The starting design is a 63-residue helical minibinder that lays its first and third helices against a largely hydrophobic patch on an SDR family oxidoreductase from Pseudomonadota. All structures and changes in binding described here are computational predictions rather than experimental observations.

Target sequence: MNNLPSSVFSLHGKMILINGIDSSPGRYISEACMQRGATIMHAPHPGQLIHGLVHCVDEPSWQEVADLDVSCLTRVLQANLVQPVMLTQQLLQGSMANKASIVFLLSAARGERGRGAYAASKAGLLGIIRCLALEQAGHGIRVNGISSRLDESVWPDIANTITFLLSDASRWITGINLPVNGGGTV

Starting binder sequence: SLSAEEFKAHAREYAKAFGVDDFDELDSFYDDYISGELDLSEIEFKERLLQMVMKQINEKQRS

A model of the two together, with the target as the first chain:
Amino acid sequence: MNNLPSSVFSLHGKMILINGIDSSPGRYISEACMQRGATIMHAPHPGQLIHGLVHCVDEPSWQEVADLDVSCLTRVLQANLVQPVMLTQQLLQGSMANKASIVFLLSAARGERGRGAYAASKAGLLGIIRCLALEQAGHGIRVNGISSRLDESVWPDIANTITFLLSDASRWITGINLPVNGGGTV
Amino acid sequence: SLSAEEFKAHAREYAKAFGVDDFDELDSFYDDYISGELDLSEIEFKERLLQMVMKQINEKQRS
């Protein structure tokens, strides 16, 4: 675990804000970032720029579309789509460092019964990623997503991939959605 | 932006840094893309190439 091969993979000197840090994936991501030298921010602070922003919020939903009501759909969209987008908007108003990296944790759930509202909330982030990557290119701010099964068996792989996307090793990568499938299900 | 060849070279160097030493699958995938046998957009190519690389790295980290 301490055998990182070069400084471009290090997160030393990087301030990382994790939206959803108290979640299971958030704890894995936080630990992986710290192991690579990052400082974890728990909130934005005046006078400190953010070098990495990770969105790993995940409001579950298991209701067939025919049984949805507006309050359930709104709750899921608000938690998984609106909240991370609006947090990003706020931070872009002067809290993001040039050449920062923004990562959205998505889901690979496609066409499962009862997951319509959830799938819609995560799919909406795909459109945001591409648009933000184009809009922020002039500041060198990269915007990427990770699609994966969201369970404990894949958290280490997700965390490792996120640290790569936060690091200078991925400086040439923006606007993509990177699939991560633990245990050989690619 | 990087060419497909340059993108592959960066991804390969990243994987080497984590001890990956077998690139036959990655090279074959690249050759299929360049030859036109795979009908992929440039973004799809980059996503799948990185997926392959990250899979190899994650497997190395577990062994």

Binder L2, together with F7 and H10 of helix 1, gathers around target W172, while binder Y14, A17 and F18 cover target F9. Along helix 3, binder E47, L50, Q51 and M54 meet the target's 176–179 strand and the neighboring T161, F164, W172 and I173. Binder N58 and R62 add polar contacts with target N160 and D157. Each mutant is made from, and compared with, the best design so far, called the reference, which is initially the starting design.

M54R is expected to reduce affinity. The methionine of helix 3 rests on target T161 and F164, whereas the arginine mutant cannot be placed with confidence. A charged group is probably costly to bury against this mostly nonpolar surface, so methionine stays.

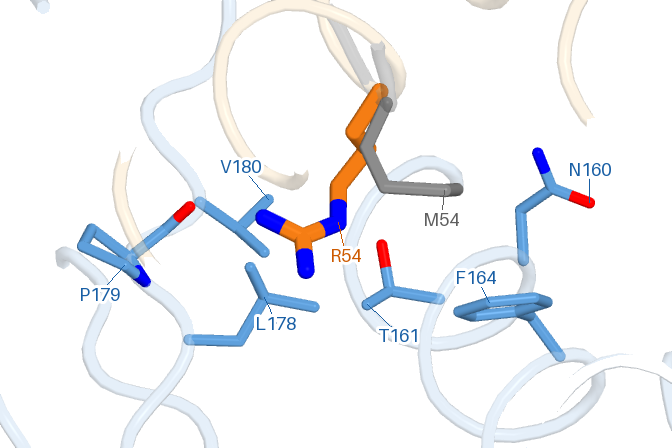
M54R overlaid on the reference pose near target T161, F164 and L178, with the old side chain gray, the new one orange and target residues blue. Throughout, dashed lines are the polar contacts of just the one model drawn; some don't hold up in repeat predictions, and the text doesn't count them.

E47Y is computed to be strongly unfavorable. The glutamate, also in helix 3, lies against target I176 and N177 and hydrogen-bonds to the backbone of N177. With tyrosine, no reliable binding pose emerges. A rigid ring may be unable to reproduce that bond to the strand, and the swap is dropped.

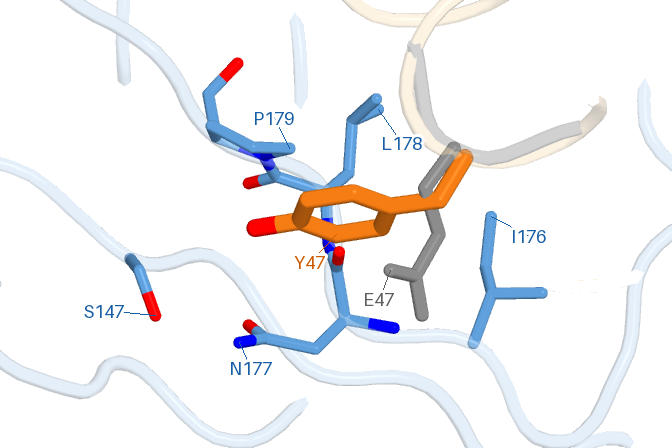
E47Y overlaid on the reference pose beside target I176, N177 and L178.

H10I is predicted to be harmless, though it brings no gain. Isoleucine leans on target W172 from helix 1 just as histidine does, which suggests that this contact does not require a ring. The reference is unchanged.

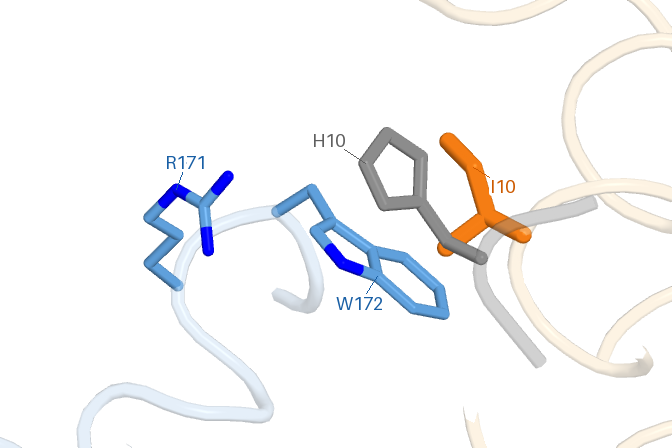
H10I beside target R171 and W172.

The L50F mutant is less likely to bind, by the model. Leucine fits against target W172 and I173 from helix 3, but with phenylalanine the binder's position becomes uncertain. Both side chains are hydrophobic, so the likelier problem is the size and flat shape of the ring. Leucine is retained.

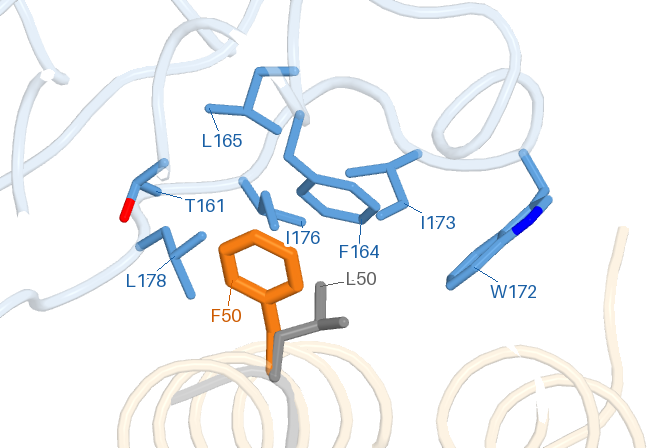
L50F overlaid on the reference pose among target F164, W172, I173 and I176.

E47W is inferior by the score and is set aside. Again the glutamate's contacts with target I176 and N177 give way to an unreliable pose. Tryptophan is larger than tyrosine yet costs less, so bulk alone is a poor explanation. Both swaps remove the carboxylate, which is plausibly what suits the exposed edge of the strand.

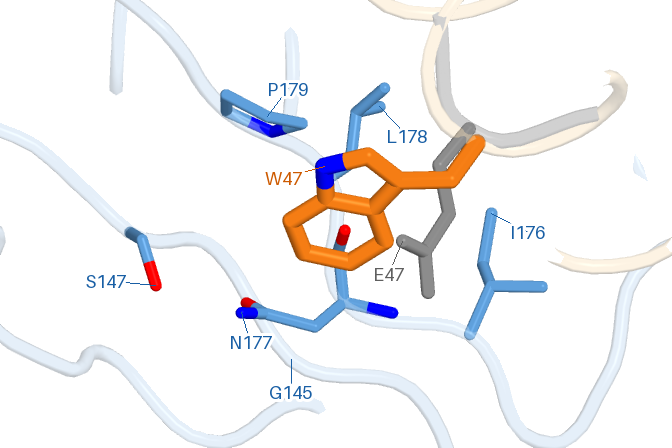
E47W overlaid on the reference pose near target I176, N177 and P179.

H10R is expected to enhance affinity, and this mutant becomes the reference. Arginine keeps the contact with target W172, and binder I43 in helix 3 now touches target R130. A guanidinium group can stack on an indole ring, which might give arginine an edge over histidine and isoleucine, although the contacts do not establish that geometry.

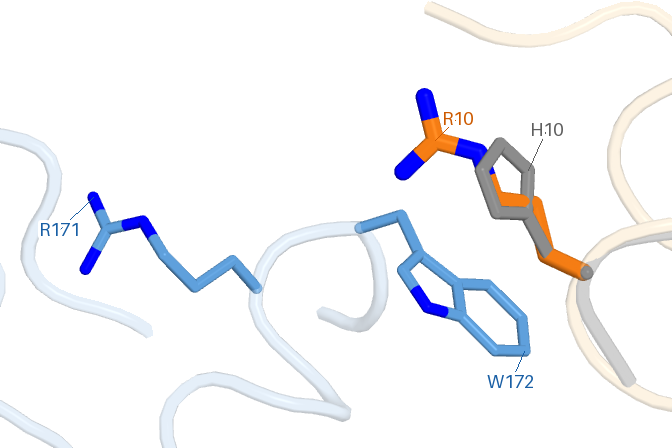
H10R next to target R171 and W172.

N58Y is predicted to be harmful. Asparagine, late in helix 3, sits against target D157 and hydrogen-bonds to target N160, while the tyrosine mutant has no dependable placement. A short amide seems better matched to this polar margin than a long aromatic side chain, and asparagine remains.

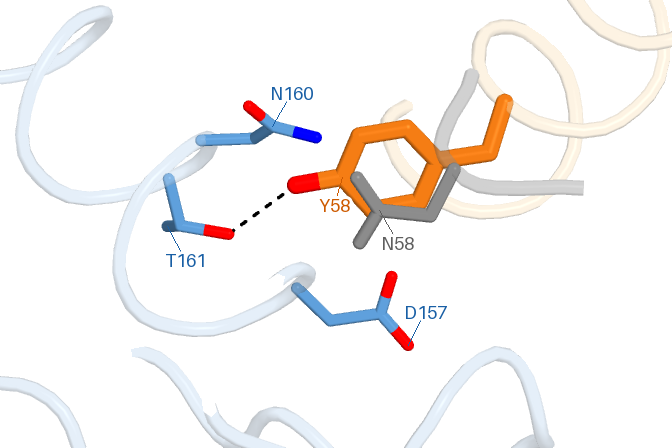
N58Y among target D157, N160 and T161.

Y14I is far superior by the score and takes over as the reference. From helix 1, isoleucine touches the same target residues as tyrosine: F9, F164 and A169. The differences appear in helix 3, where binder L50 gains target I176 and binder M54 gains target L178, while a hydrogen bond from binder Q61 to target N160 disappears. The smaller, wholly nonpolar side chain may let both helices settle more snugly onto the hydrophobic patch.

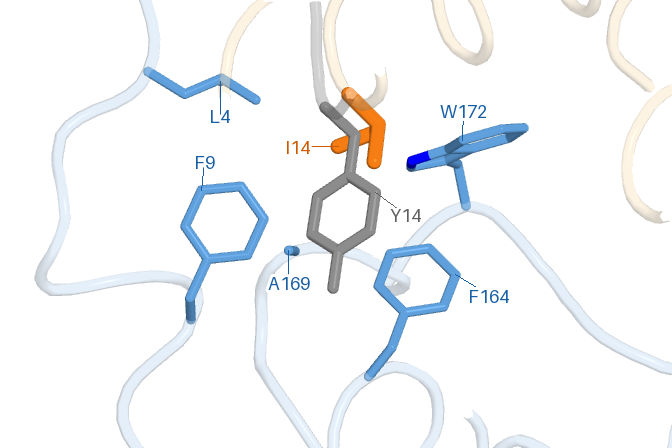
Y14I surrounded by target L4, F9, F164, A169 and W172.

F18H is computed to be about neutral and is not adopted. Histidine preserves the phenylalanine's contact with target F9, touches target S7 and hydrogen-bonds to the backbone of target S6. Binder Q61 also engages target S7, and binder M54 reaches target F9. In exchange, binder A17, L50 and M54 lose target F9, W172 and L178, respectively. The gains and losses appear to cancel.

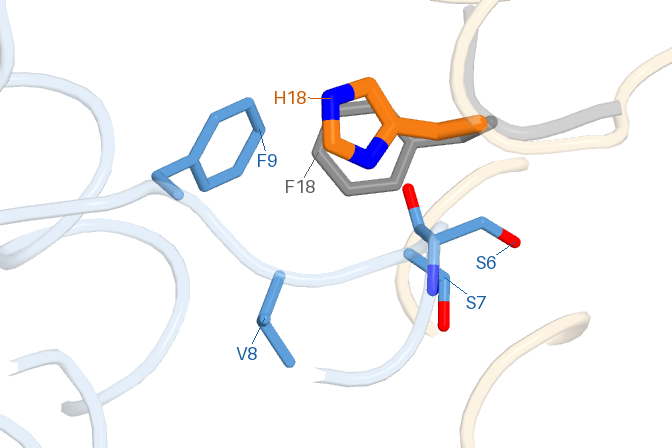
F18H alongside target S6, S7, V8 and F9.

The F7Y+F18H+V20I mutant is more likely to bind, by the model, and all three swaps pass into the reference. Binder Y7 still lies on target W172 and binder H18 on target F9, while loop position 20 makes no lasting target contact as either valine or isoleucine. Binder E13 picks up target L4 and binder Q61 regains its bond to target N160, though binder M54 loses target L178. Since F18H alone is about neutral, the benefit presumably involves the other swaps or the combination, but no single one can be credited.

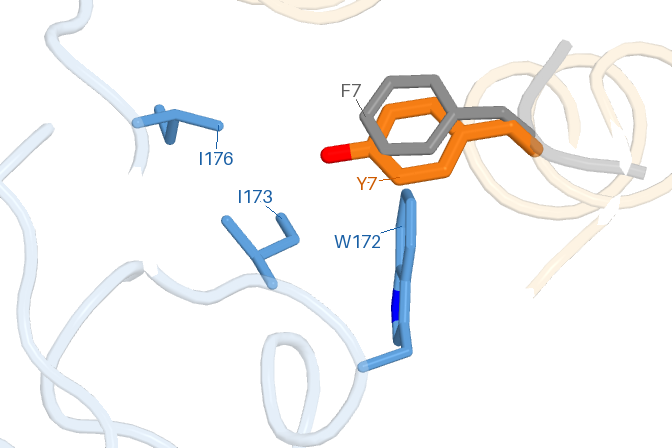
F7Y near target W172, I173 and I176.

K46R+K55R+Q56K leaves the expected affinity essentially unchanged. None of these helix 3 positions holds a steady contact with the target before or after, so varying their long polar side chains probably matters little. The reference stands.

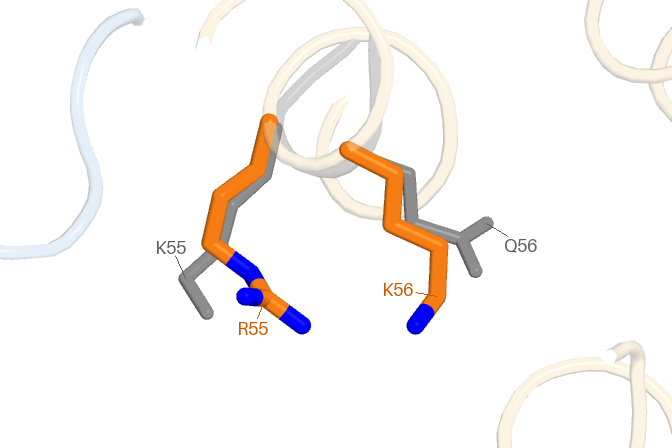
K55R and Q56K, with no target residue close enough to be drawn.

L2N+R10K+L50Q is predicted to be very harmful and is discarded. In the reference, all three binder residues touch target W172; L50 also meets target I173 and I176, and R10 lies close to the like charge of target R171. The mutant yields no trustworthy pose. Replacing two leucines with polar amides plausibly strips the nonpolar cover from the tryptophan, but their effects cannot be separated from each other or from that of the lysine.

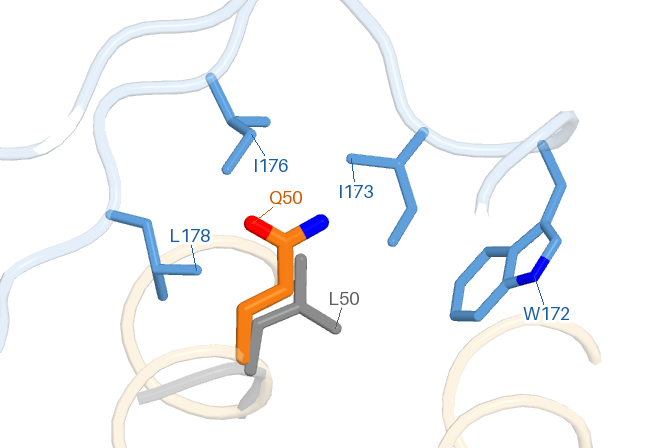
L50Q overlaid on the reference pose near target W172, I173, I176 and L178.

D39P+K55R+Q56K is level with the reference by the score and is not kept. Binder position 39 lies in a loop and, like positions 55 and 56, forms no persistent target contact with either side chain, consistent with the lack of effect.

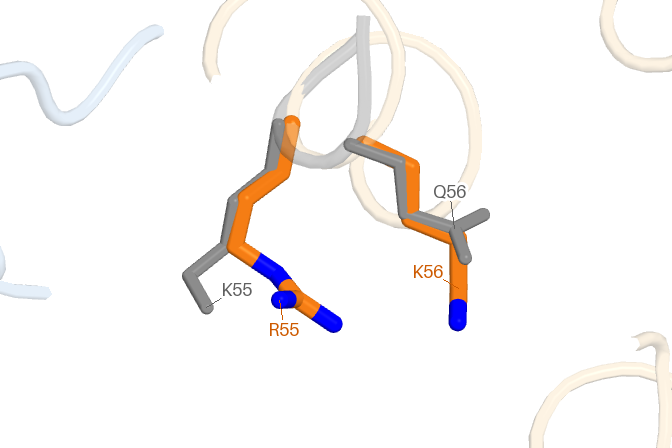
K55R and Q56K in the mutant that also carries D39P, with no target residue near enough to show.

R10I+A17F+I43E is expected to reduce affinity sharply, so the reference holds. Binder R10, A17 and I43 rest on target W172, F9 and R130, respectively, whereas the mutant cannot be positioned reliably. Isoleucine at position 10 presumably forfeits the arginine's advantage, but it does about as well as histidine in the starting design and may not explain so large a loss. Phenylalanine could crowd target F9, and any attraction between the new glutamate and target R130 fails to rescue the combination. The individual contributions remain unresolved.

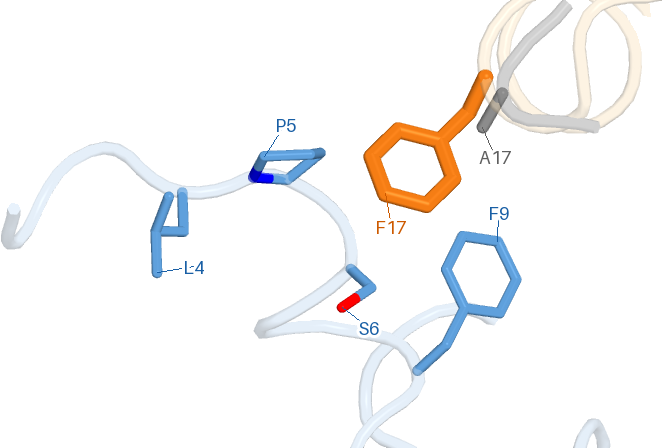
A17F overlaid on the reference pose by target L4, P5, S6 and F9.

K55R alone is predicted to be neither helpful nor harmful. It preserves the positive charge at a helix 3 position where neither side chain steadily engages the target, and the reference keeps its lysine.

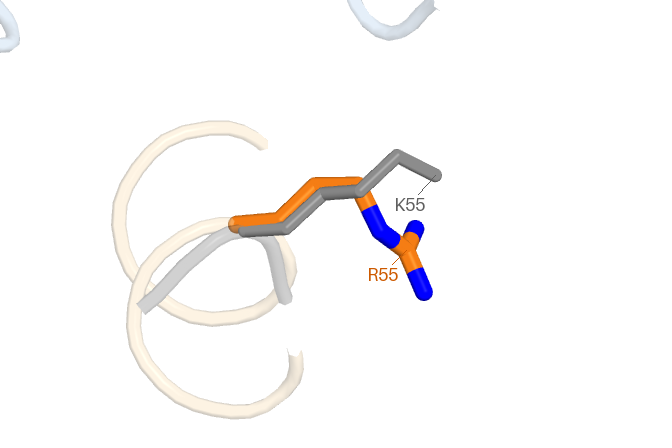
K55R, with no target residue within drawing range.

D39P alone is also computed to be about neutral and is not carried forward. Proline, like aspartate, makes no stable target contact, and the loop seems to accommodate its restricted backbone. Binder I14 gains a contact with target L4, without appreciable predicted benefit.

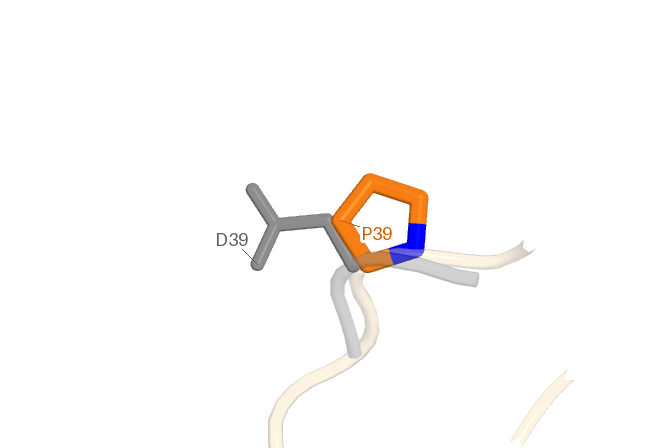
D39P, with no target residue close enough to appear.

The best design overall is therefore F7Y+H10R+Y14I+F18H+V20I. It is far superior to the starting design by the score, and its interface is predicted with confidence.

Final binder sequence: SLSAEEYKARAREIAKAHGIDDFDELDSFYDDYISGELDLSEIEFKERLLQMVMKQINEKQRS

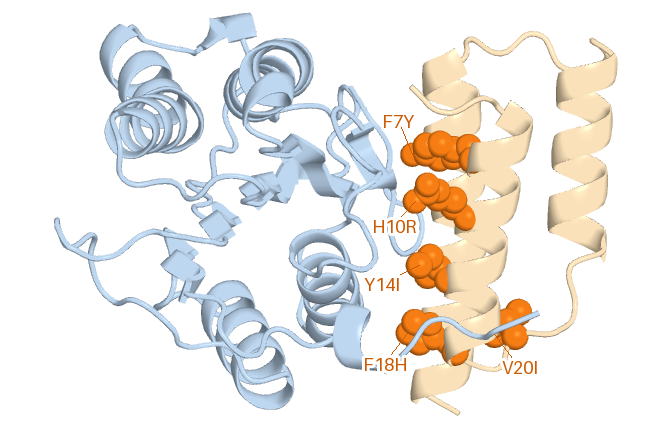
The whole final complex, with the target pale blue, the binder pale orange and side chains that differ from the start as orange spheres.

For this target, the predictions favor a nonpolar center of modestly sized side chains. Binder I14, the swap with the clearest single benefit, covers target F9, F164 and A169; binder L50 meets target W172, I173 and I176; and binder M54 lies on target T161 and F164. Target W172 is further enclosed by binder L2, an aromatic residue at position 7 and arginine at position 10, which is preferred despite the nearby target R171. Over target F9, binder position 18 accepts phenylalanine or histidine, beside the small A17.

Around that center, the predictions favor keeping the polar partners. Binder E47 bonds to the backbone of target N177 and, in the final design, forms a salt bridge with target R130. Binder N58 and Q61 bond to target N160, and binder R62 pairs with target D157. The model disfavors aromatic replacements at binder positions 47, 50 and 58, arginine at 54, and the combined swaps that make the surroundings of target W172 more polar. Binder positions 39, 46, 55 and 56 tolerate the swaps tried but offer no predicted gain.